Reading an antibody interface on a HigB family toxin

The target is a HigB family toxin from a type II toxin-antitoxin system of an FCB group bacterium, and the sequence may cover just one domain. The site combines a helical stretch, neighbouring strands, a short loop and the C-terminal tail.

Target sequence: MRVISRKPLNEFARLYPDSQPGLSAWWKIMKAKSYERPSALKRDFPSASFIGGETTVFNIGGNKYRLVANIVYTMRTVFVEGVYTHIEYDRLTRAGLLGS

Starting antibody Fv: VH: QVQLQESGPGLVKPSETLSLTCSVSGASISTNQSIWIRQPAGKGLEWIGRFSRTGELDYNPSLRSRVTMSVDTSKNQFSLKLTSVTAADTAVYYCARREVTNRGGKIDYYWGQGTLVTVSS VL: DIQMTQSPATLSASVGDRVSITCRASQSVINWLAWYQQKPGKAPKLLIYKASNLQSGVPSRFSGSGSGSEFTLTISSLQPDDFAIYYCQQLLEVMSTFGQGTKVEIK

Predicted complex (target, then binder):
Amino acid sequence: MRVISRKPLNEFARLYPDSQPGLSAWWKIMKAKSYERPSALKRDFPSASFIGGETTVFNIGGNKYRLVANIVYTMRTVFVEGVYTHIEYDRLTRAGLLGS
Amino acid sequence: QVQLQESGPGLVKPSETLSLTCSVSGASISTNQSIWIRQPAGKGLEWIGRFSRTGELDYNPSLRSRVTMSVDTSKNQFSLKLTSVTAADTAVYYCARREVTNRGGKIDYYWGQGTLVTVSS
Amino acid sequence: DIQMTQSPATLSASVGDRVSITCRASQSVINWLAWYQQKPGKAPKLLIYKASNLQSGVPSRFSGSGSGSEFTLTISSLQPDDFAIYYCQQLLEVMSTFGQGTKVEIK
């Protein structure tokens, strides 16, 4: 997949260093694979959540962190919206910022 | 293209109820957030309340006791009522629609033109 | 709720000047902050979303920076069209609050 961009991952890992292994693993898989549809992605990421529209949420570091992405399968492109703590993610959900 | 238009009386007597309607064209009000915002004379923008995409209503706590919002999906309209008005409620009232697209968390705002409501005897 | 504080309240400047407006949040809003321009008799116009992203059709002389609780809107070379009132807005809470506004006027 074409991933736009690594910047949110790097910025989050600077603030939360224990997120780095999970974010690096996610990046490596996304850059190496080309997913045609959500079911293909779900095989590699069984805990991923599809919360409507093009929005997919990945668990990073177990339940500690959330990577929020918009995936356009026709473009083979992943847009990283951001990486959040569990608490920050809950605030985004309440505010309706997750695009569903 | 998405367009919003406020309608309602421009003059309201003190102690009465201010009532406004927002008509939306180019998109369904049920697909995104519908918002009322006002701008009192000599002040900035004040968020009044919203109707969420999932049907939740939330109001500014300072106005909550006097505010009611409603939705008519068949007419693609949403409405504001503000009870027991005073001169302090004189403002330009805007309706707005907030869309969130997930290509980098982009937010689009669509604003009505605004309607001046004057509270005077 | 999150209170937004803008400074300065009024900014007097000349065409060609570099100007900056600061917005501070009472709590972290991460990067969920927008900047608006408003001209007399008109609705606000979105300039910047998510702290630093330029809205389509907005001139590149506008830029946003900051994260957490402190944010800056910068106009690199002020143009006659830029004399207006500017607002920040936080979007992290359901009650989406605005700063008090900053008037940019001709010196």
């Amino acid at each position: 997949m074409r991933v736009i961009s690594r910047k949110p991952l790097n910025e989050f890992a600077r603030l939360y260093p224990d997120s780095q292994p999970g974010l690096s693993a996610w990046w490596k898989i996304m850059k190496a694979k080309s997913y045609e549809r959500p079911s293909a992605l779900k095989r590699d990421f069984p805990s991923a959540s599809f919360i409507g529209g093009e929005t997919t949420v990945f668990n990073i570091g177990g339940n500690k962190y959330r990577l929020v992405a918009n995936i356009v399968y026709t473009m083979r492109t992943v847009f990283v919206e951001g990486v959040y703590t569990h608490i920050e993610y809950d605030r985004l959900t309440r505010a309706g910022l997750l695009g569903s | 293209q998405v367009q919003l238009q406020e309608s309602g009386p421009g003059l309201v007597k003190p102690s009465e109820t201010l009532s406004l309607t927002c008509s939306v064209s180019g998109a369904s009000i049920s697909t995104n957030q519908s918002i009322w915002i006002r701008q009192p004379a000599g002040k900035g923008l004040e968020w009044i309340g919203r109707f969420s995409r999932t049907g939740e209503l939330d109001y500014n706590p300072s106005l909550r006791s006097r505010v009611t919002m409603s939705v008519d999906t068949s007419k693609n309209q949403f409405s504001l009522k503000l009870t027991s008005v005073t001169a302090a409620d004189t403002a330009v009232y805007y309706c707005a629609r907030r869309e969130v697209t997930n290509r980098g968390g982009k937010i689009d705002y669509y604003w009505g033109q605004g309607t001046l409501v004057t509270v005077s005897s | 709720d999150i209170q937004m504080t803008q400074s300065p309240a009024t900014l007097s400047a000349s065409v060609g000047d570099r100007v900056s407006i600061t917005c501070r949040a009472s709590q972290s809003v991460i990067n969920w902050l927008a900047w608006y321009q408003q001209k007399p008799g008109k609705a606000p116009k979105l300039l910047i979303y998510k702290a630093s992203n330029l809205q389509s059709g907005v001139p590149s002389r506008f830029s946003g920076s900051g994260s957490g609780s402190e944010f800056t809107l910068t106009i690199s070379s002020l143009q006659p069209d830029d004399f207006a009132i500017y607002y920040c807005q936080q979007l992290l809470e359901v009650m989406s609050t605005f700063g008090q506004g900053t008037k940019v006027e001709i010196k």

All structures and binding changes here are computed, with nothing measured. Antibody residues carry the prefix VH or VL and are numbered sequentially along each chain; residues without a prefix are the target's.

At the start, VL I30, VL W32, VL L92 and VL V94 rest on the helix spanning E88 to A95 and on nearby E81, Y84 and L97. In CDR-H3, VH R98 hydrogen-bonds to the backbone of A95 and G96, VH V100 lies against L97, and VH N102 reaches T55 and N70. Each variant is compared with the baseline, the best design so far.

What happens with VH G105L/VL L91E? Result: predicted binding is much weaker. VH G105 in CDR-H3 only grazes E81, and VL L91 in CDR-L3 only grazes A95 and L97. The variant has no reliable pose. Added bulk in the loop or a charge beside nonpolar residues could be responsible.

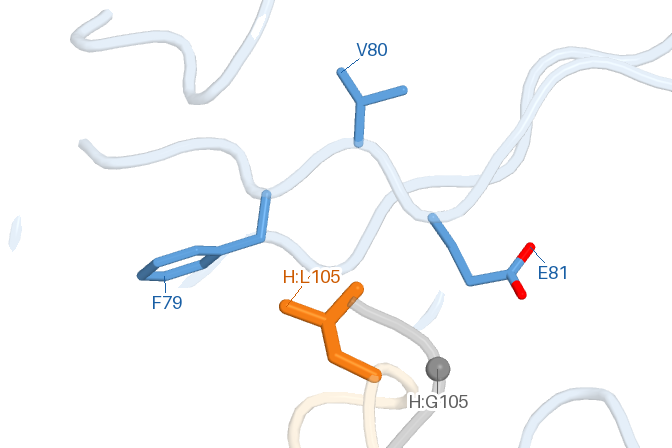
VH G105L near F79, V80 and E81, with the old side chain gray, the new one orange and target residues blue. These views use one predicted model apiece and draw its polar contacts as dashes; only those that persist from model to model count as bonds in the text.

How does VH T101S/VL E93Y fare? Result: the modelled interaction gets stronger. VL E93 hardly meets R91, whereas the tyrosine packs against it and forms a hydrogen bond, plausibly because a ring offers the long arginine a broad surface. VH S101 merely brushes G99, so the tyrosine is the likelier contributor, though it is not tested alone. Both substitutions enter the baseline.

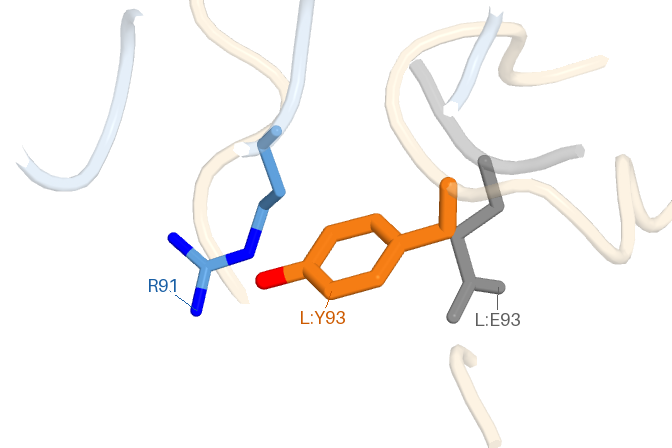
VL E93Y beside R91.

What about VH R50W/VL Y93Q? Result: the pair is strongly disfavored by the calculation. VH R50 in CDR-H2 hydrogen-bonds to the backbone of R94, despite their like charges. The substitutions remove that arginine and the ring lying on R91, and the model finds no dependable arrangement for the complex.

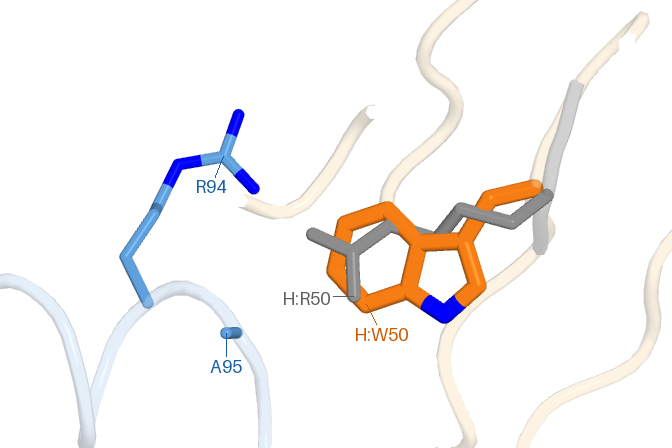
VH R50W near R94 and A95, with the variant laid onto the earlier design's pose.

What does VH R103W/VL K50R do? Result: it is predicted to destabilize the complex greatly. VH R103 gives up a salt bridge with E54 for tryptophan packing on V72 and F79. In CDR-L2, VL R50 keeps the lysine's salt bridge with E81 and adds hydrogen bonds to the E81 backbone and Y84. The lost charge pair may matter, but the contacts hardly explain so large a drop.

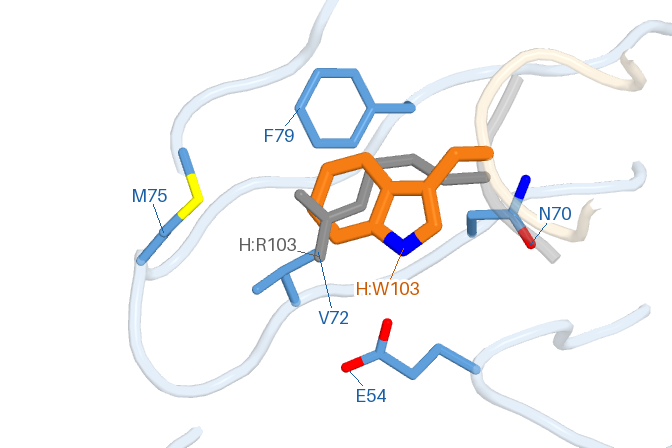
VH R103W among E54, N70, V72, M75 and F79.

Next, how does VH N102I/VL Y93L compare? Result: the predicted effect is strongly negative. In this baseline VH N102 hydrogen-bonds to the backbone of S100, and VL Y93 to R91. Neither aliphatic replacement can make such bonds through its side chain, which may be why no convincing pose emerges.

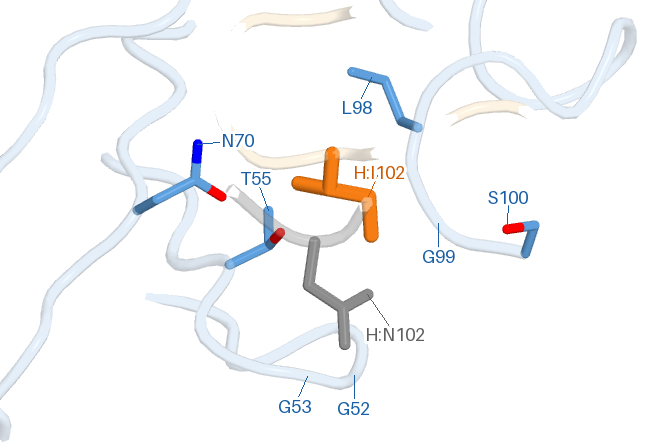
VH N102I near G52, G53, T55, N70 and the L98 to S100 tail.

What follows from VH R50W/VL W32M? Result: predicted binding is weaker. VH W50 leans on A95 but lacks the bond to the R94 backbone. In CDR-L1, VL M32 covers L92 and L97 as the tryptophan does, and VL L91 now packs on L97. The missing bond or the swap of a rigid ring for a flexible chain could account for the loss.

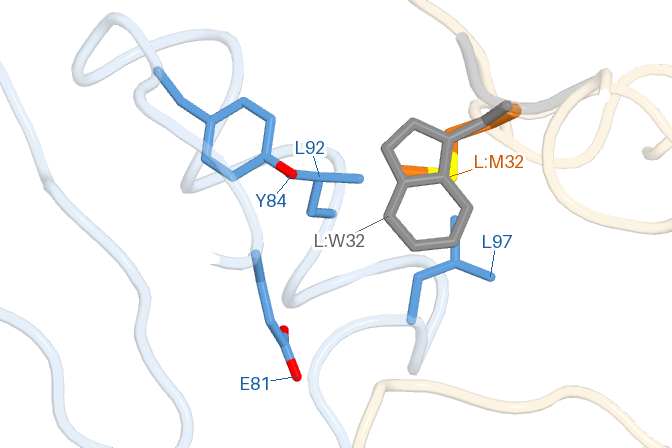
VL W32M near E81, Y84, L92 and L97.

And VH N102Q/VL I30H? Result: the modelled interaction gets weaker. The longer VH Q102 rests on G53 and no longer bonds to S100. VL H30 keeps the packing on Y84 and E88 and hydrogen-bonds to E88, while VL W32 gains a bond to Y84. New polar contacts need not help, perhaps because they must first displace water.

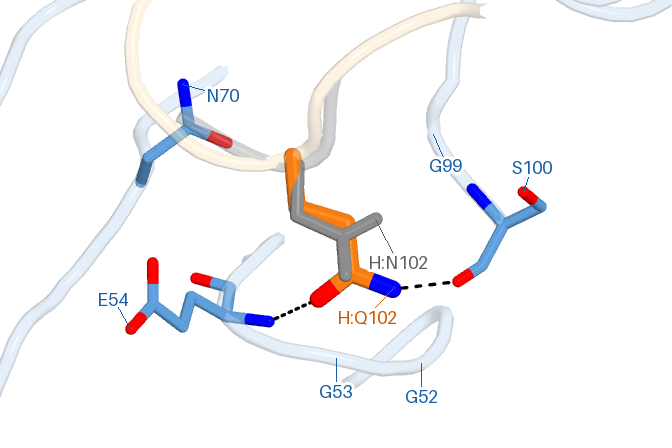
VH N102Q near G52, G53, E54, N70, G99 and S100.

What is the effect of VH N102G/VL W32F? Result: it is predicted to stabilize the complex. VH G102 trades the bond to S100 for one from its own backbone to N70. VL F32 keeps L92 and L97 and also packs on Y84. Glycine may let the loop settle closer, and the smaller ring may fit the nonpolar patch better. Both are carried forward.

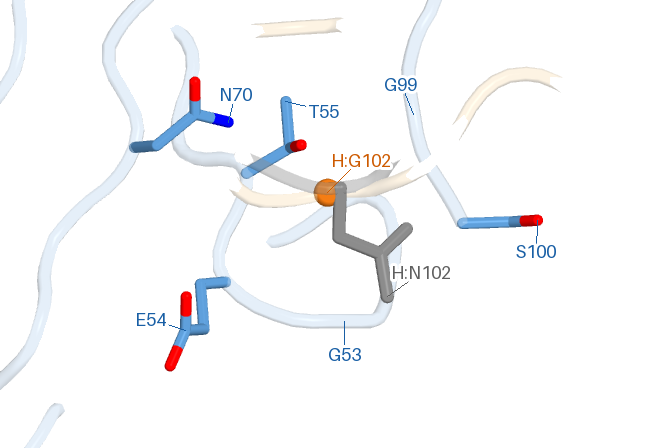
VH N102G near G53, E54, T55, N70, G99 and S100.

How does the complex respond to VH R50E/VL L92W? Result: predicted binding is far weaker. Glutamate might seem a natural partner for R94, but it cannot donate the arginine's hydrogen bond to the backbone. Tryptophan may also crowd the spot where VL L92 meets R91 and the target's own L92. With no trustworthy pose, both ideas remain inferences.

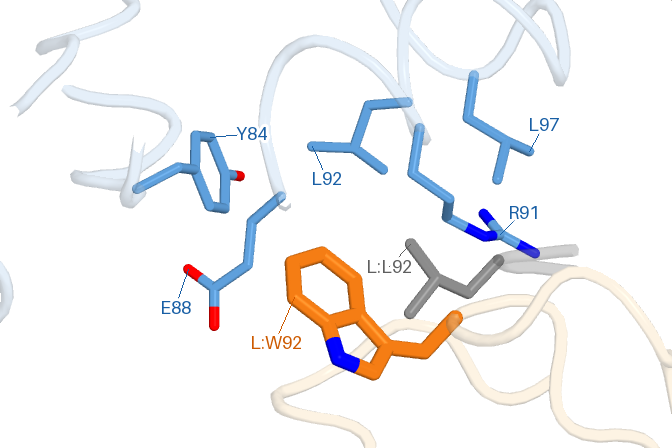
VL L92W near Y84, E88, R91, L92 and L97.

What comes of VH R50V/VL F32M? Result: the variant is disfavored by the calculation. VH V50 makes no lasting target contact, and VL V94 loses its packing on R94. VL M32 holds L92 and L97 but lets go of Y84. Although VL I30 gains contact with L92, the grip on both R94 and Y84 appears to loosen.

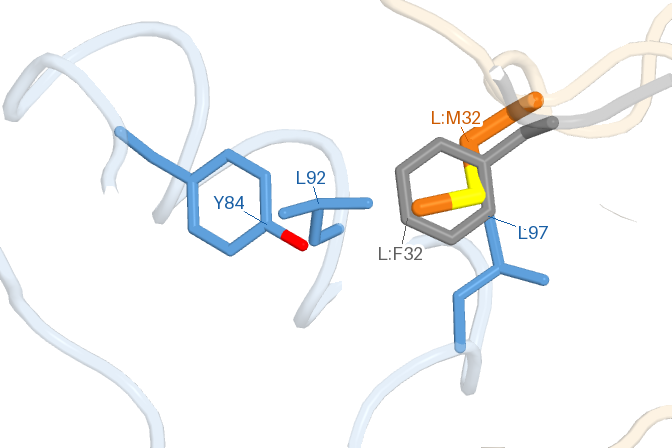
VL F32M beside Y84, L92 and L97.

Where does VH G104N/VL L92F lead? Result: the predicted effect is negative. The backbone of VH G104 hydrogen-bonds to N70 and E81, which the asparagine only skims. VL F92 extends the leucine's packing to E88, and VH E56 gains a salt bridge with R94. The lost backbone bonds may outweigh these gains, since glycine allows turns that other residues adopt less easily.

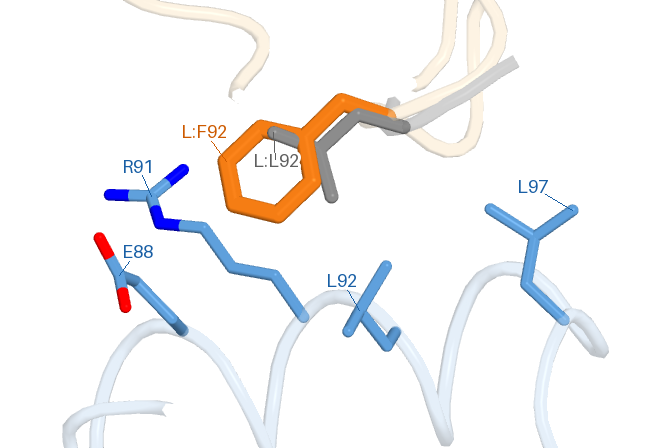
VL L92F near E88, R91, L92 and L97.

What about VH R98D/VL F32W? Result: the modelled interaction gets much weaker, and no pose is well supported. VH R98 bonds to the backbone of A95 and G96 at the helix end, where exposed carbonyls suit a positive donor and would repel aspartate. Tryptophan at VL 32 is tolerated in earlier baselines, so suspicion falls mainly on the aspartate.

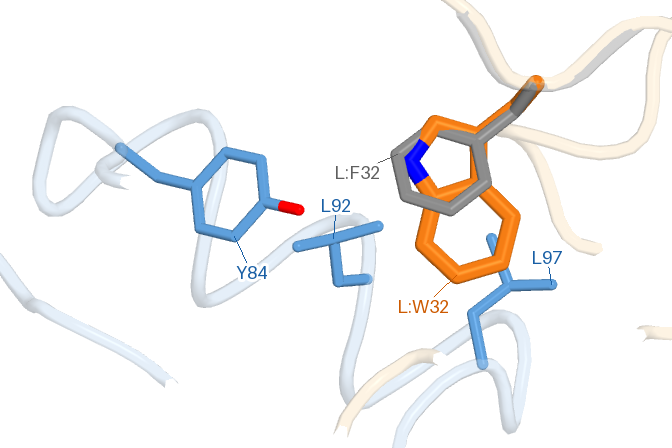
VL F32W near Y84, L92 and L97, with the variant laid onto the earlier design's pose.

How does VH D58N/VH R98S perform? Result: it is predicted to destabilize the complex severely. VH D58 in CDR-H2 has a salt bridge with R94, which neutral asparagine scarcely contacts. VH S98 drops the bonds to A95 and G96, probably because it is too short. A new salt bridge from VH E56 to R94 and packing of VH I107 on L97 evidently do not compensate.

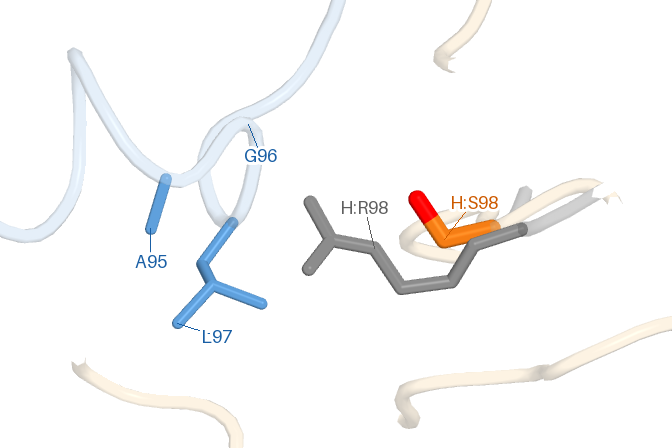
VH R98S near A95, G96 and L97.

What happens with VH Y109I/VL I30L? Result: predicted binding is stronger. Neither residue at VH 109 steadily touches the target, and VL L30 packs on Y84 and E88 just as isoleucine does. Elsewhere, VH G102 switches from N70 to a backbone bond with E54, and VH R98 releases G96. These contacts do not clearly explain the gain. The pair joins the baseline.

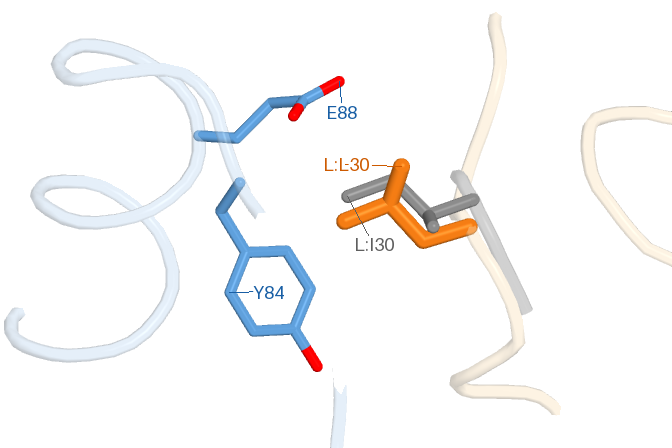
VL I30L beside Y84 and E88.

What does VH D58Y/VL L30M bring? Result: the predicted effect is negative. VL M30 retains Y84 and E88, but VH Y58 gives up the salt bridge with R94, and VH G102 loses its bond to E54. New contacts from VH Q33 to G96 and VH R50 to A95 seem not to make up for this. As with asparagine, losing the charge at VH 58 is a plausible cost.

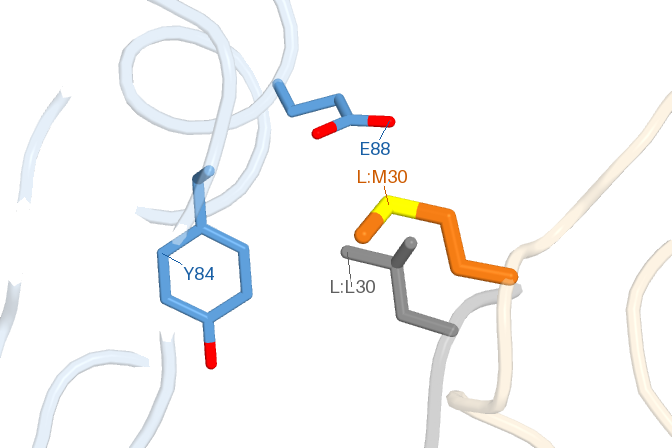
VL L30M beside Y84 and E88.

How does VH R50D/VL L92E compare? Result: the calculation disfavors it heavily and yields no credible pose. Aspartate cannot donate the bond to the R94 backbone. Glutamate replaces a leucine that packs on R91 and L92, and burying a charge near E88 may be costly.

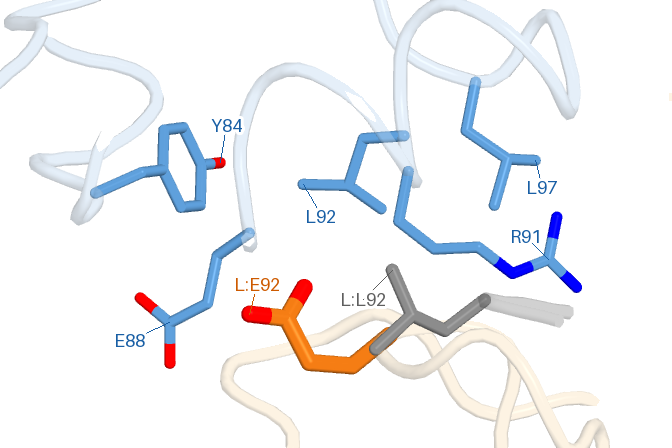
VL L92E near Y84, E88, R91, L92 and L97.

The best design carries VH T101S/N102G/Y109I and VL I30L/W32F/E93Y. Its predicted binding is much stronger than that of the starting antibody, and its interface is modelled with confidence.

Final sequence: VH: QVQLQESGPGLVKPSETLSLTCSVSGASISTNQSIWIRQPAGKGLEWIGRFSRTGELDYNPSLRSRVTMSVDTSKNQFSLKLTSVTAADTAVYYCARREVSGRGGKIDIYWGQGTLVTVSS VL: DIQMTQSPATLSASVGDRVSITCRASQSVLNFLAWYQQKPGKAPKLLIYKASNLQSGVPSRFSGSGSGSEFTLTISSLQPDDFAIYYCQQLLYVMSTFGQGTKVEIK

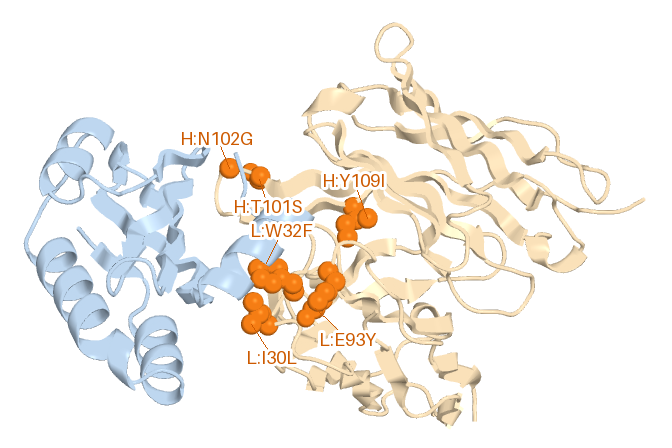
The whole final complex, with the target pale blue, the binder pale orange and side chains that differ from the start as orange spheres.

Because substitutions come in pairs, the preferences at single positions are inferred. On the light chain, the predictions favor leucine at VL 30 against Y84 and E88, phenylalanine at VL 32 over L92 and L97, leucine at VL 92 against R91 and L92, and tyrosine at VL 93 along R91.

On the heavy chain, they favor arginines at VH 50 and VH 98 that reach the backbone of R94 and A95, and acidic residues at VH 56 and VH 58 that pair with the R94 side chain. In CDR-H3, they favor keeping VH V100 on L97 and VH R103 by E54, with glycines at VH 102, VH 104 and VH 105.

The calculations argue against replacing those arginines, neutralizing VH D58, enlarging the glycines, putting methionine at VL 32 or a bulky ring at VL 92, and placing acids at VL 91 or VL 92. Extra contacts alone are a poor guide here, as several variants gain them while predicted binding weakens.